Side-chain swaps in a nanobody against KaiB

The target was the circadian clock protein KaiB from Longimicrobium: MHDSSGAAAPLRLRLYISGNAPNSLSAIRNLRVIAGEHLSGPYEIEVVDVVTDGVRAVHDRILVTPTLLLVDHPHVRVLGNLSDTARVLATILPHDQPHARS

The starting binder was this nanobody: EVQLLESGGGEVQPGGSLRLSCAASGFTVSSYSMSWYRQAPGKQREWVSTIISSGLTDYAESVKGRFTISRDNAKNTLYLQMSSLRAEDTAVYYCARARNPNIINPHDRAYDVWGQGTLVTVKP

Folding the sequences together gives this model.
């Protein structure tokens, strides 16, 4: 149960990266573009660098970076630099939470 | 009191350069995700660049390779170095602080503190 004022809870996307590795930088850019162009509901993108925050990576059982996961469905994951737009969309669009209309 | 104050705007010729500053008070800039946004007349506010607490940076495609975000922790100040300026870069530029130190999010609802803005005009 989130905010009782009627605001929809955002789709929380978490992207695990490793420093400034080229695949990590590509994943950030690709996710930002894909989410901005295709999601109609509210969302957040959290970027977690395993070099500086290894405890969170262990908790989420991150074995490779980059890895995208859905915070509220953490078994839903995409590995790699997210260059395959169709694969990323197939994973995240079912969880898009469009703004409610009155 | 938490505040952000932008400065460094002005008029410039196409191809020119400017450096914007955003002085922060009441909090430490390196502990937050900090962003620049801009708003051209008659348009919606547009994300420009972000630096997150770890120091990782990201840029809108329209400015990548021309703009550089940075910070000076000793001066508690965020910067935007702009080069190769174009007419479409004309806008009021704002700095903003996100609630979460790791957020990269183009929607302005992620930000809880905004500056008043500084005007950049690139002459036609």
């Amino acid at each position: 149960m989130h905010d009782s004022s009627g605001a929809a809870a955002p789709l929380r996307l978490r992207l695990y990266i490793s420093g400034n590795a080229p695949n990590s930088l590509s994943a950030i850019r690709n996710l930002r573009v894909i989410a901005g162009e295709h999601l109609s509901g509210p969302y957040e993108i959290e970027v977690v660098d395993v070099v500086t925050d290894g405890v969170r990576a262990v908790h989420d059982r991150i074995l490779v970076t980059p890895t995208l996961l859905l915070v509220d469905h953490p078994h839903v994951r995409v590995l790699g630099n997210l260059s395959d737009t169709a694969r990323v969309l197939a994973t995240i669009l079912p969880h898009d939470q469009p703004h409610a209309r009155s | 009191e938490v505040q952000l104050l932008e400065s460094g705007g002005g008029e410039v010729q196409p191809g020119g350069s400017l450096r914007l500053s955003c002085a922060a008070s009441g909090f430490t800039v390196s502990s937050y995700s900090m962003s620049w946004y801009r708003q051209a007349p008659g348009k919606q506010r547009e994300w420009v660049s972000t630096i997150i607490s770890s120091g990782l940076t990201d840029y809108a495609e329209s400015v990548k390779g021309r703009f550089t975000i940075s910070r000076d922790n000793a001066k508690n100040t965020l910067y935007l170095q702009m080069s190769s300026l174009r007419a479409e870069d004309t806008a009021v530029y704002y700095c903003a602080r996100a609630r979460n130190p790791n957020i990269i999010n183009p929607h302005d609802r992620a930000y809880d503190v905004w500056g008043q803005g500084t005007l950049v005009t690139v002459k036609p």

The site combined a KaiB strand, Tyr43 to Val47, with a helix carrying Ile28, Leu31 and Arg32. The binder's CDR3 ran along the strand, making backbone hydrogen bonds, while CDR2 and framework Trp47 met the helix. Numbering is sequential along each chain, without an antibody scheme.

Every structure and binding effect described here was computed rather than measured. Each variant was built on the best design so far, the reference, and compared with it.

The first swap, L56R, replaced a CDR2 leucine that rested against target Ile28. The binder was expected to bind about as avidly as the reference. Arg56 kept that contact, formed a salt bridge with target Asp49 and hydrogen-bonded to Asn20 and the Gly19 backbone. The cost of desolvating and ordering an arginine may have offset these gains.

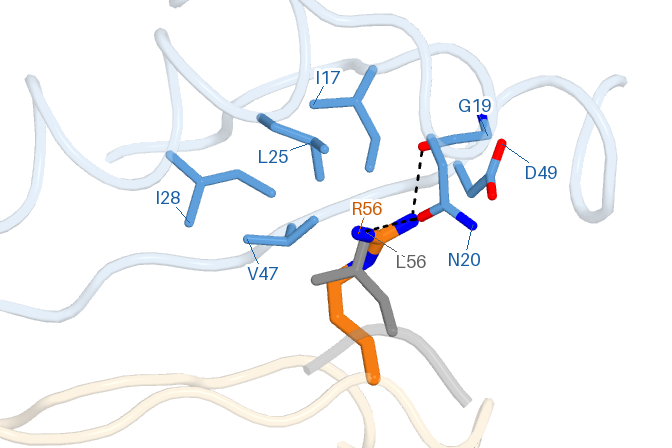
L56R near target Gly19, Asn20, Ile28 and Asp49, with the old side chain gray, the new one orange and target residues blue. Here and below, any dashes link polar atoms that lie close in one sampled model; the text follows the consensus of the predictions, so the two can differ.

I103Y/P106K changed CDR3 residues lying against target Glu46 and Tyr43, respectively. The pair was predicted to weaken binding greatly. No reliable pose emerged, so contacts could not explain the loss.

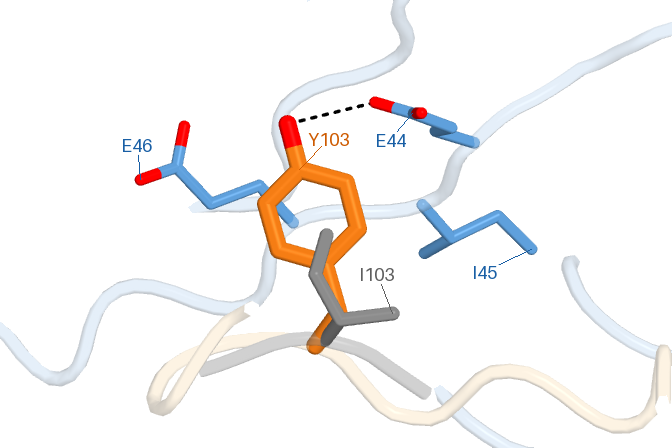
I103Y beside target Glu44, Ile45 and Glu46.

L56I/N102A/I103F altered the residues touching target Ile28, the Val47 backbone and Glu46. Relative to the reference, modelled binding stayed about the same. Ile56 shifted to target Ile17, and Phe103 covered target Glu44 and Glu46. Ala102 kept the backbone bond, which evidently did not require asparagine.

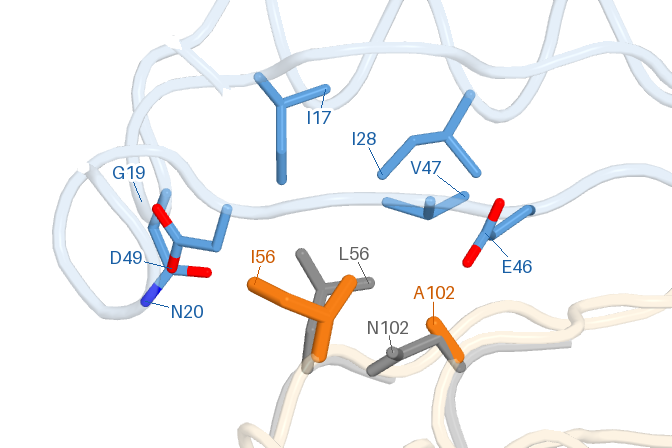
L56I/N102A with target Ile17, Ile28, Glu46 and Val47.

I103Y alone replaced the isoleucine on target Glu46. This variant was judged likely to bind about as well as the reference, although the tyrosine lay across both target glutamates and hydrogen-bonded to Glu44. Its neutrality pointed to P106K, alone or in combination, as the earlier liability.

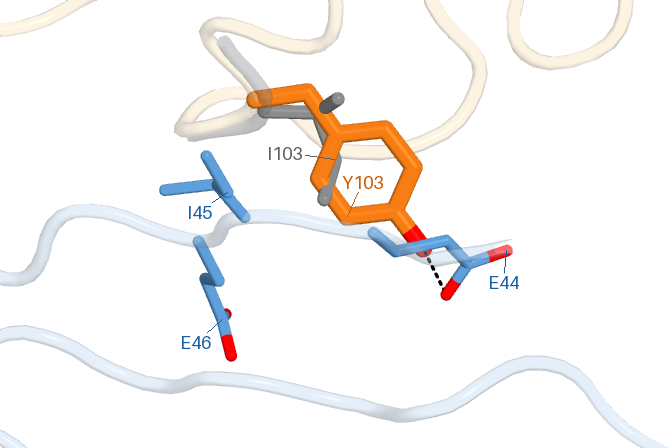
I103Y against target Glu44 to Glu46.

D58E/I104Y changed the aspartate paired with target Arg32 and the isoleucine that touched target Val47 and bonded to the Ile45 backbone. Predicted affinity turned out far lower, with no dependable pose. A longer acid might have misaligned the salt bridge, or the ring might have crowded the space between strand and helix.

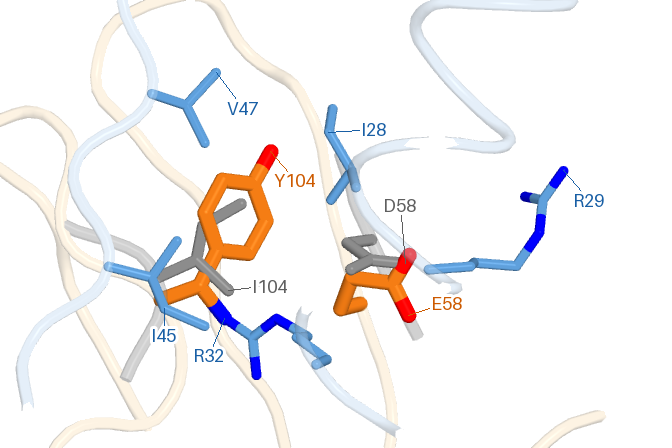
D58E/I104Y among target Ile28, Arg32, Ile45 and Val47.

I52Y/I103W enlarged a CDR2 residue that grazed target Val47 and the CDR3 residue on target Glu46. This binder was expected to bind less avidly than the reference. Its placement was uncertain, so excess bulk was only a possible cause.

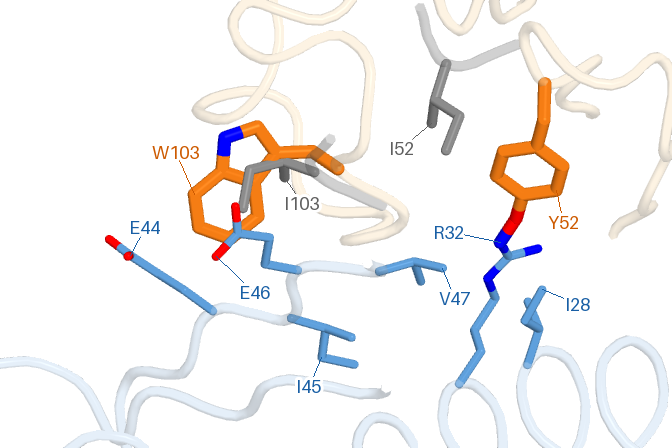
I52Y/I103W near target Ile28, Glu44, Glu46 and Val47.

N100D/N102F replaced two asparagines, one brushing target Glu46 and the other bonded to the Val47 backbone. The swaps sharply weakened computed binding and left no trustworthy pose. Repulsion between Asp100 and target Glu46 was plausible, as was crowding by the phenylalanine.

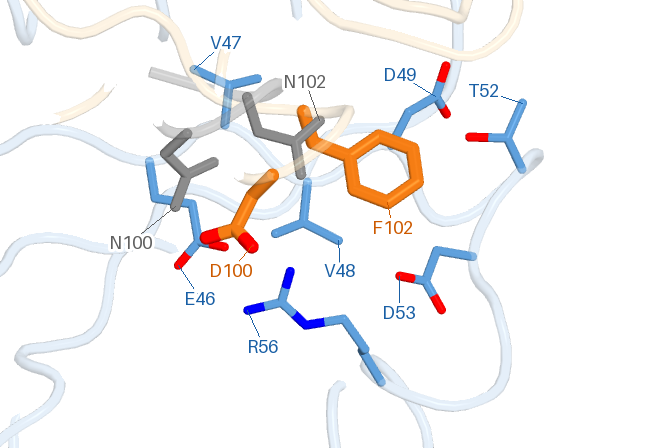
N100D/N102F with target Glu46, Val47, Asp49 and Arg56.

N102D/I104M/N105D changed the residues hydrogen-bonded to the target backbone at Val47, Ile45 and Tyr43. Against the reference, predicted binding deteriorated severely. The complex was poorly defined, but two more acids probably suited a strand bearing Glu44 and Glu46 badly.

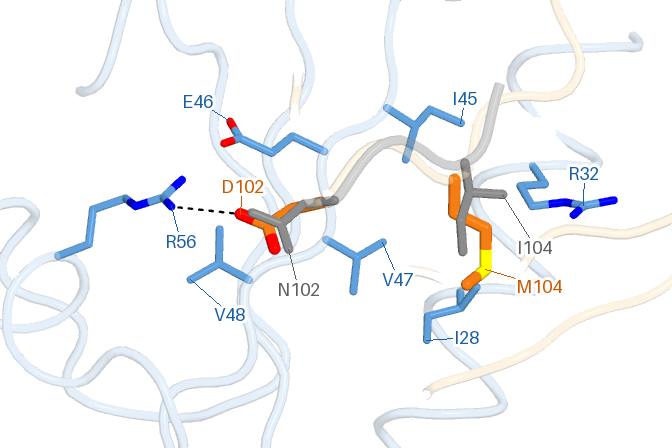
N102D/I104M along target Ile45, Glu46 and Val47.

D58F/N100D/P106A replaced the salt-bridge partner of target Arg32, the asparagine near target Glu46 and the proline on target Tyr43. The variant was likely, by prediction, to bind far less avidly than the reference. Losing the salt bridge and adding an acid near Glu46 were both suspects, with no firm pose to decide between them.

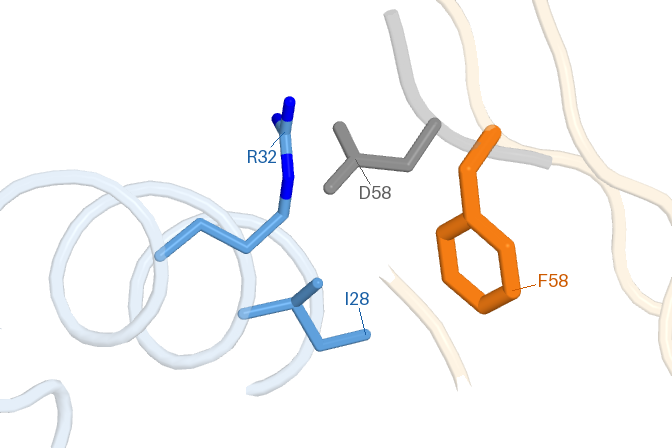
D58F beside target Ile28 and Arg32.

L56I/N102L/I103R revisited the contacts with target Ile28, Val47 and Glu46. Computed affinity came out lower. An arginine might have complemented the acidic strand, but the binder had no convincing placement and the loss went unexplained.

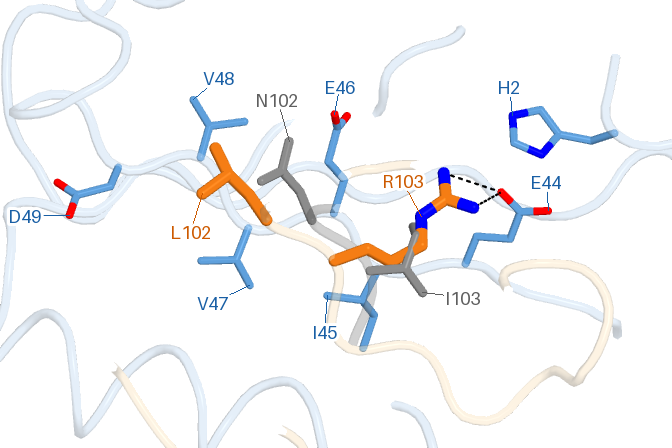
N102L/I103R near target Glu44, Glu46 and Val47.

I52L/I104T/H107F changed two residues in light contact with target Val47 and Tyr43, plus Ile104, which sat on target Ile45 and Val47. The binder was expected to bind much less avidly than the reference, still the starting design. No pose was secure, though a small polar threonine could have served that hydrophobic patch poorly.

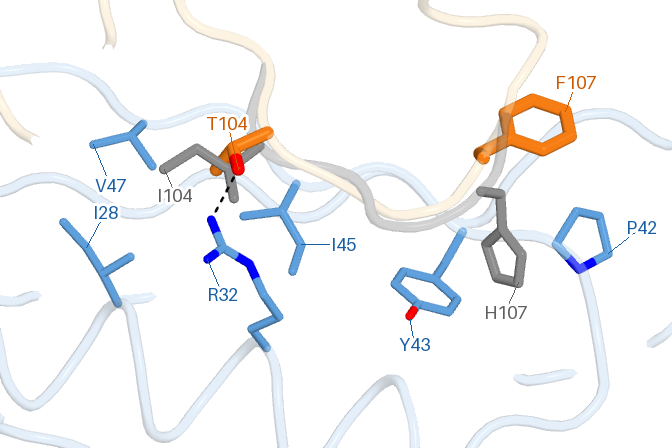
I104T/H107F with target Pro42, Tyr43, Ile45 and Val47.

L56I/I104L exchanged isomers at the positions touching target Ile28 and Val47. The pair was predicted to strengthen binding and became the reference. Ile56 reached target Ile17, while Leu104 kept its backbone bond and spanned target Val47 and Ile28. Branching farther from the backbone may have let leucine bridge strand and helix, although neither swap was tested alone.

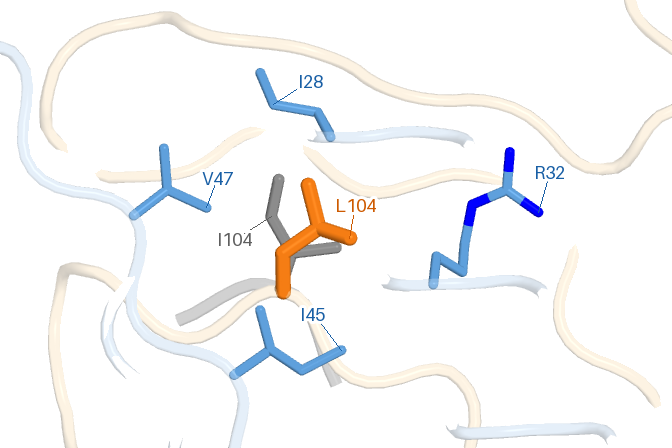
I104L among target Ile28, Arg32, Ile45 and Val47.

N102S/P106A/H107P followed. In the new reference, Asn102 met target Glu46 and Val47, Pro106 leaned on target Arg32, and His107 touched and hydrogen-bonded to target Tyr43. Modelled binding improved, and all three swaps were carried forward. Ser102 added a hydrogen bond to target Arg56, Ala106 met target Glu44, and Pro107 made only glancing contacts. Binder Asn105 traded its bond to target Tyr43 for a backbone pairing with Ile45, suggesting that the loop had settled better along the strand despite some lost contacts.

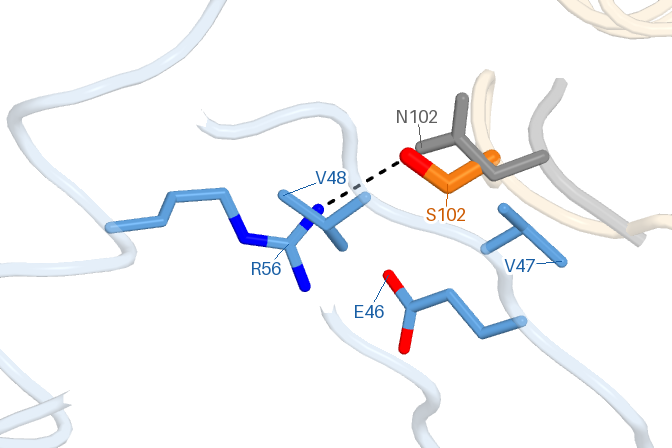
N102S with target Glu46, Val47 and Arg56.

S54H/I56F changed a CDR2 serine that skimmed target Asp49 and Thr52, and the isoleucine then touching target Ile17 and Ile28. The variant was predicted to bind less avidly than the reference. His54 hydrogen-bonded to target Gly19 and Asn20, and Phe56 lay on target Ile28 and Arg29. However, binder Glu61 lost a salt bridge it had acquired with target Arg32, so the larger residues may have displaced the binder.

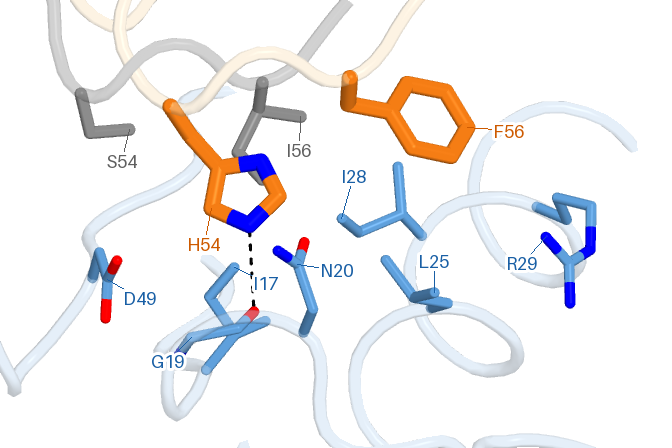
S54H/I56F near target Ile17, Gly19, Asn20, Ile28 and Arg29.

R99K/N105I replaced an arginine with no persistent target contact and the asparagine paired with target Ile45. Predicted affinity turned out far higher, and this became the reference. Ile105 kept the backbone bond and nestled against target Leu31, Arg32 and Ile45, while binder Pro107 settled onto target Tyr43. Lys99 still made no lasting contact, so hydrophobic burial at 105 was the likelier cause, though the swaps were not separated.

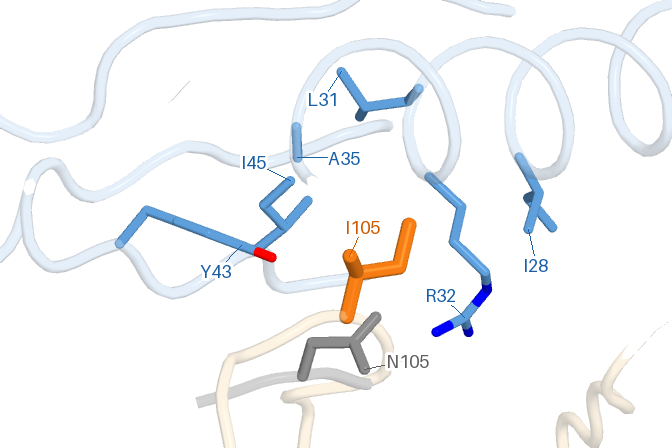
N105I among target Leu31, Arg32, Ala35 and Ile45.

I103F/D108L changed the isoleucine now lying on target Glu44 and an aspartate without a stable target partner. The binder was expected to bind less avidly than the reference. Phe103 covered target Glu44 and Glu46 and Leu108 found no partner, while Pro107 lost its hold on target Tyr43. Either swap could have disturbed the loop's shape.

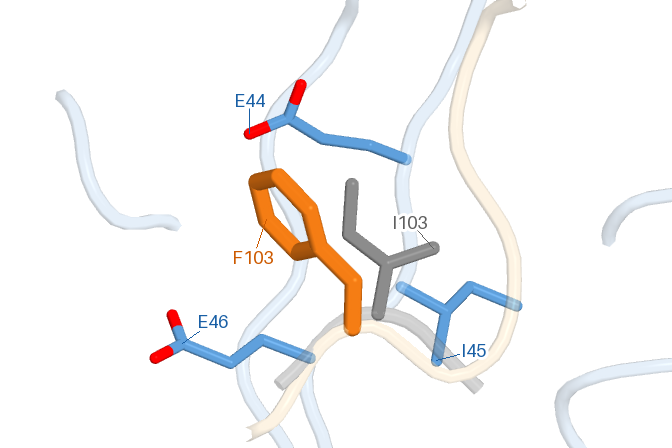
I103F over target Glu44, Ile45 and Glu46.

Y32S shortened a binder CDR1 tyrosine that made no consistent contact with KaiB. The swap strengthened predicted binding and was kept. The serine made none either, so contacts did not explain the gain; an indirect effect on CDR3 was conceivable.

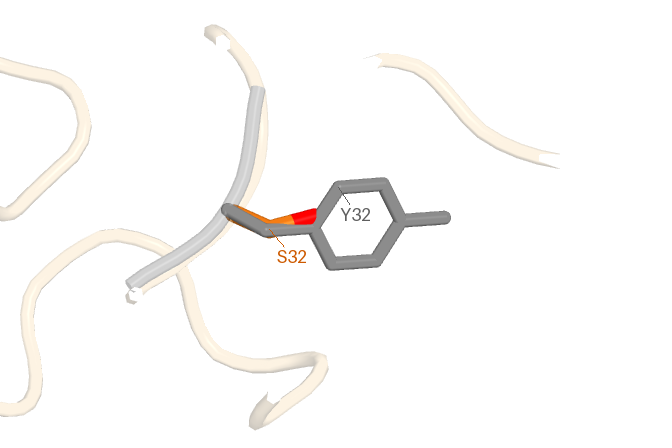
Y32S in the binder, with no target residue close enough to draw.

The best design overall carried Y32S/L56I/R99K/N102S/I104L/N105I/P106A/H107P. It had a confidently modelled interface and was predicted to bind far better than the start: EVQLLESGGGEVQPGGSLRLSCAASGFTVSSSSMSWYRQAPGKQREWVSTIISSGITDYAESVKGRFTISRDNAKNTLYLQMSSLRAEDTAVYYCARAKNPSILIAPDRAYDVWGQGTLVTVKP

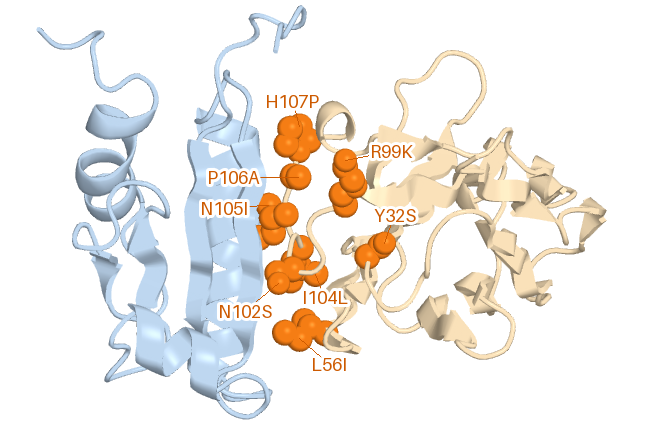
The final complex, with KaiB pale blue, the nanobody pale orange and the side chains that differ from the start as orange spheres.

The predictions favored a CDR3 paired with the target backbone at Ile45 and Val47, with aliphatic side chains reaching across to the helix: leucine at binder 104 for target Ile28 and Val47, and isoleucine at 105 for target Leu31, Arg32 and Ile45. Neutral polar residues suited one flank, where binder Asn100 bonded to target Glu46 and Ser102 to target Arg56. On the other, binder Pro107 and Arg109 rested on target Tyr43 and Pro42. Binder Trp47 and Asp58 held target Arg32 in both the starting and final designs, and isoleucine sufficed at 103.

The predictions disfavored variants that added acids at binder 100, 102 or 105, replaced Asp58, or put tyrosine, methionine or threonine at 104, although all those swaps came with others. Larger side chains in CDR2 or at 103 often added contacts without improving computed binding. The favored designs instead combined backbone pairing along the strand with compact hydrophobic packing beside it.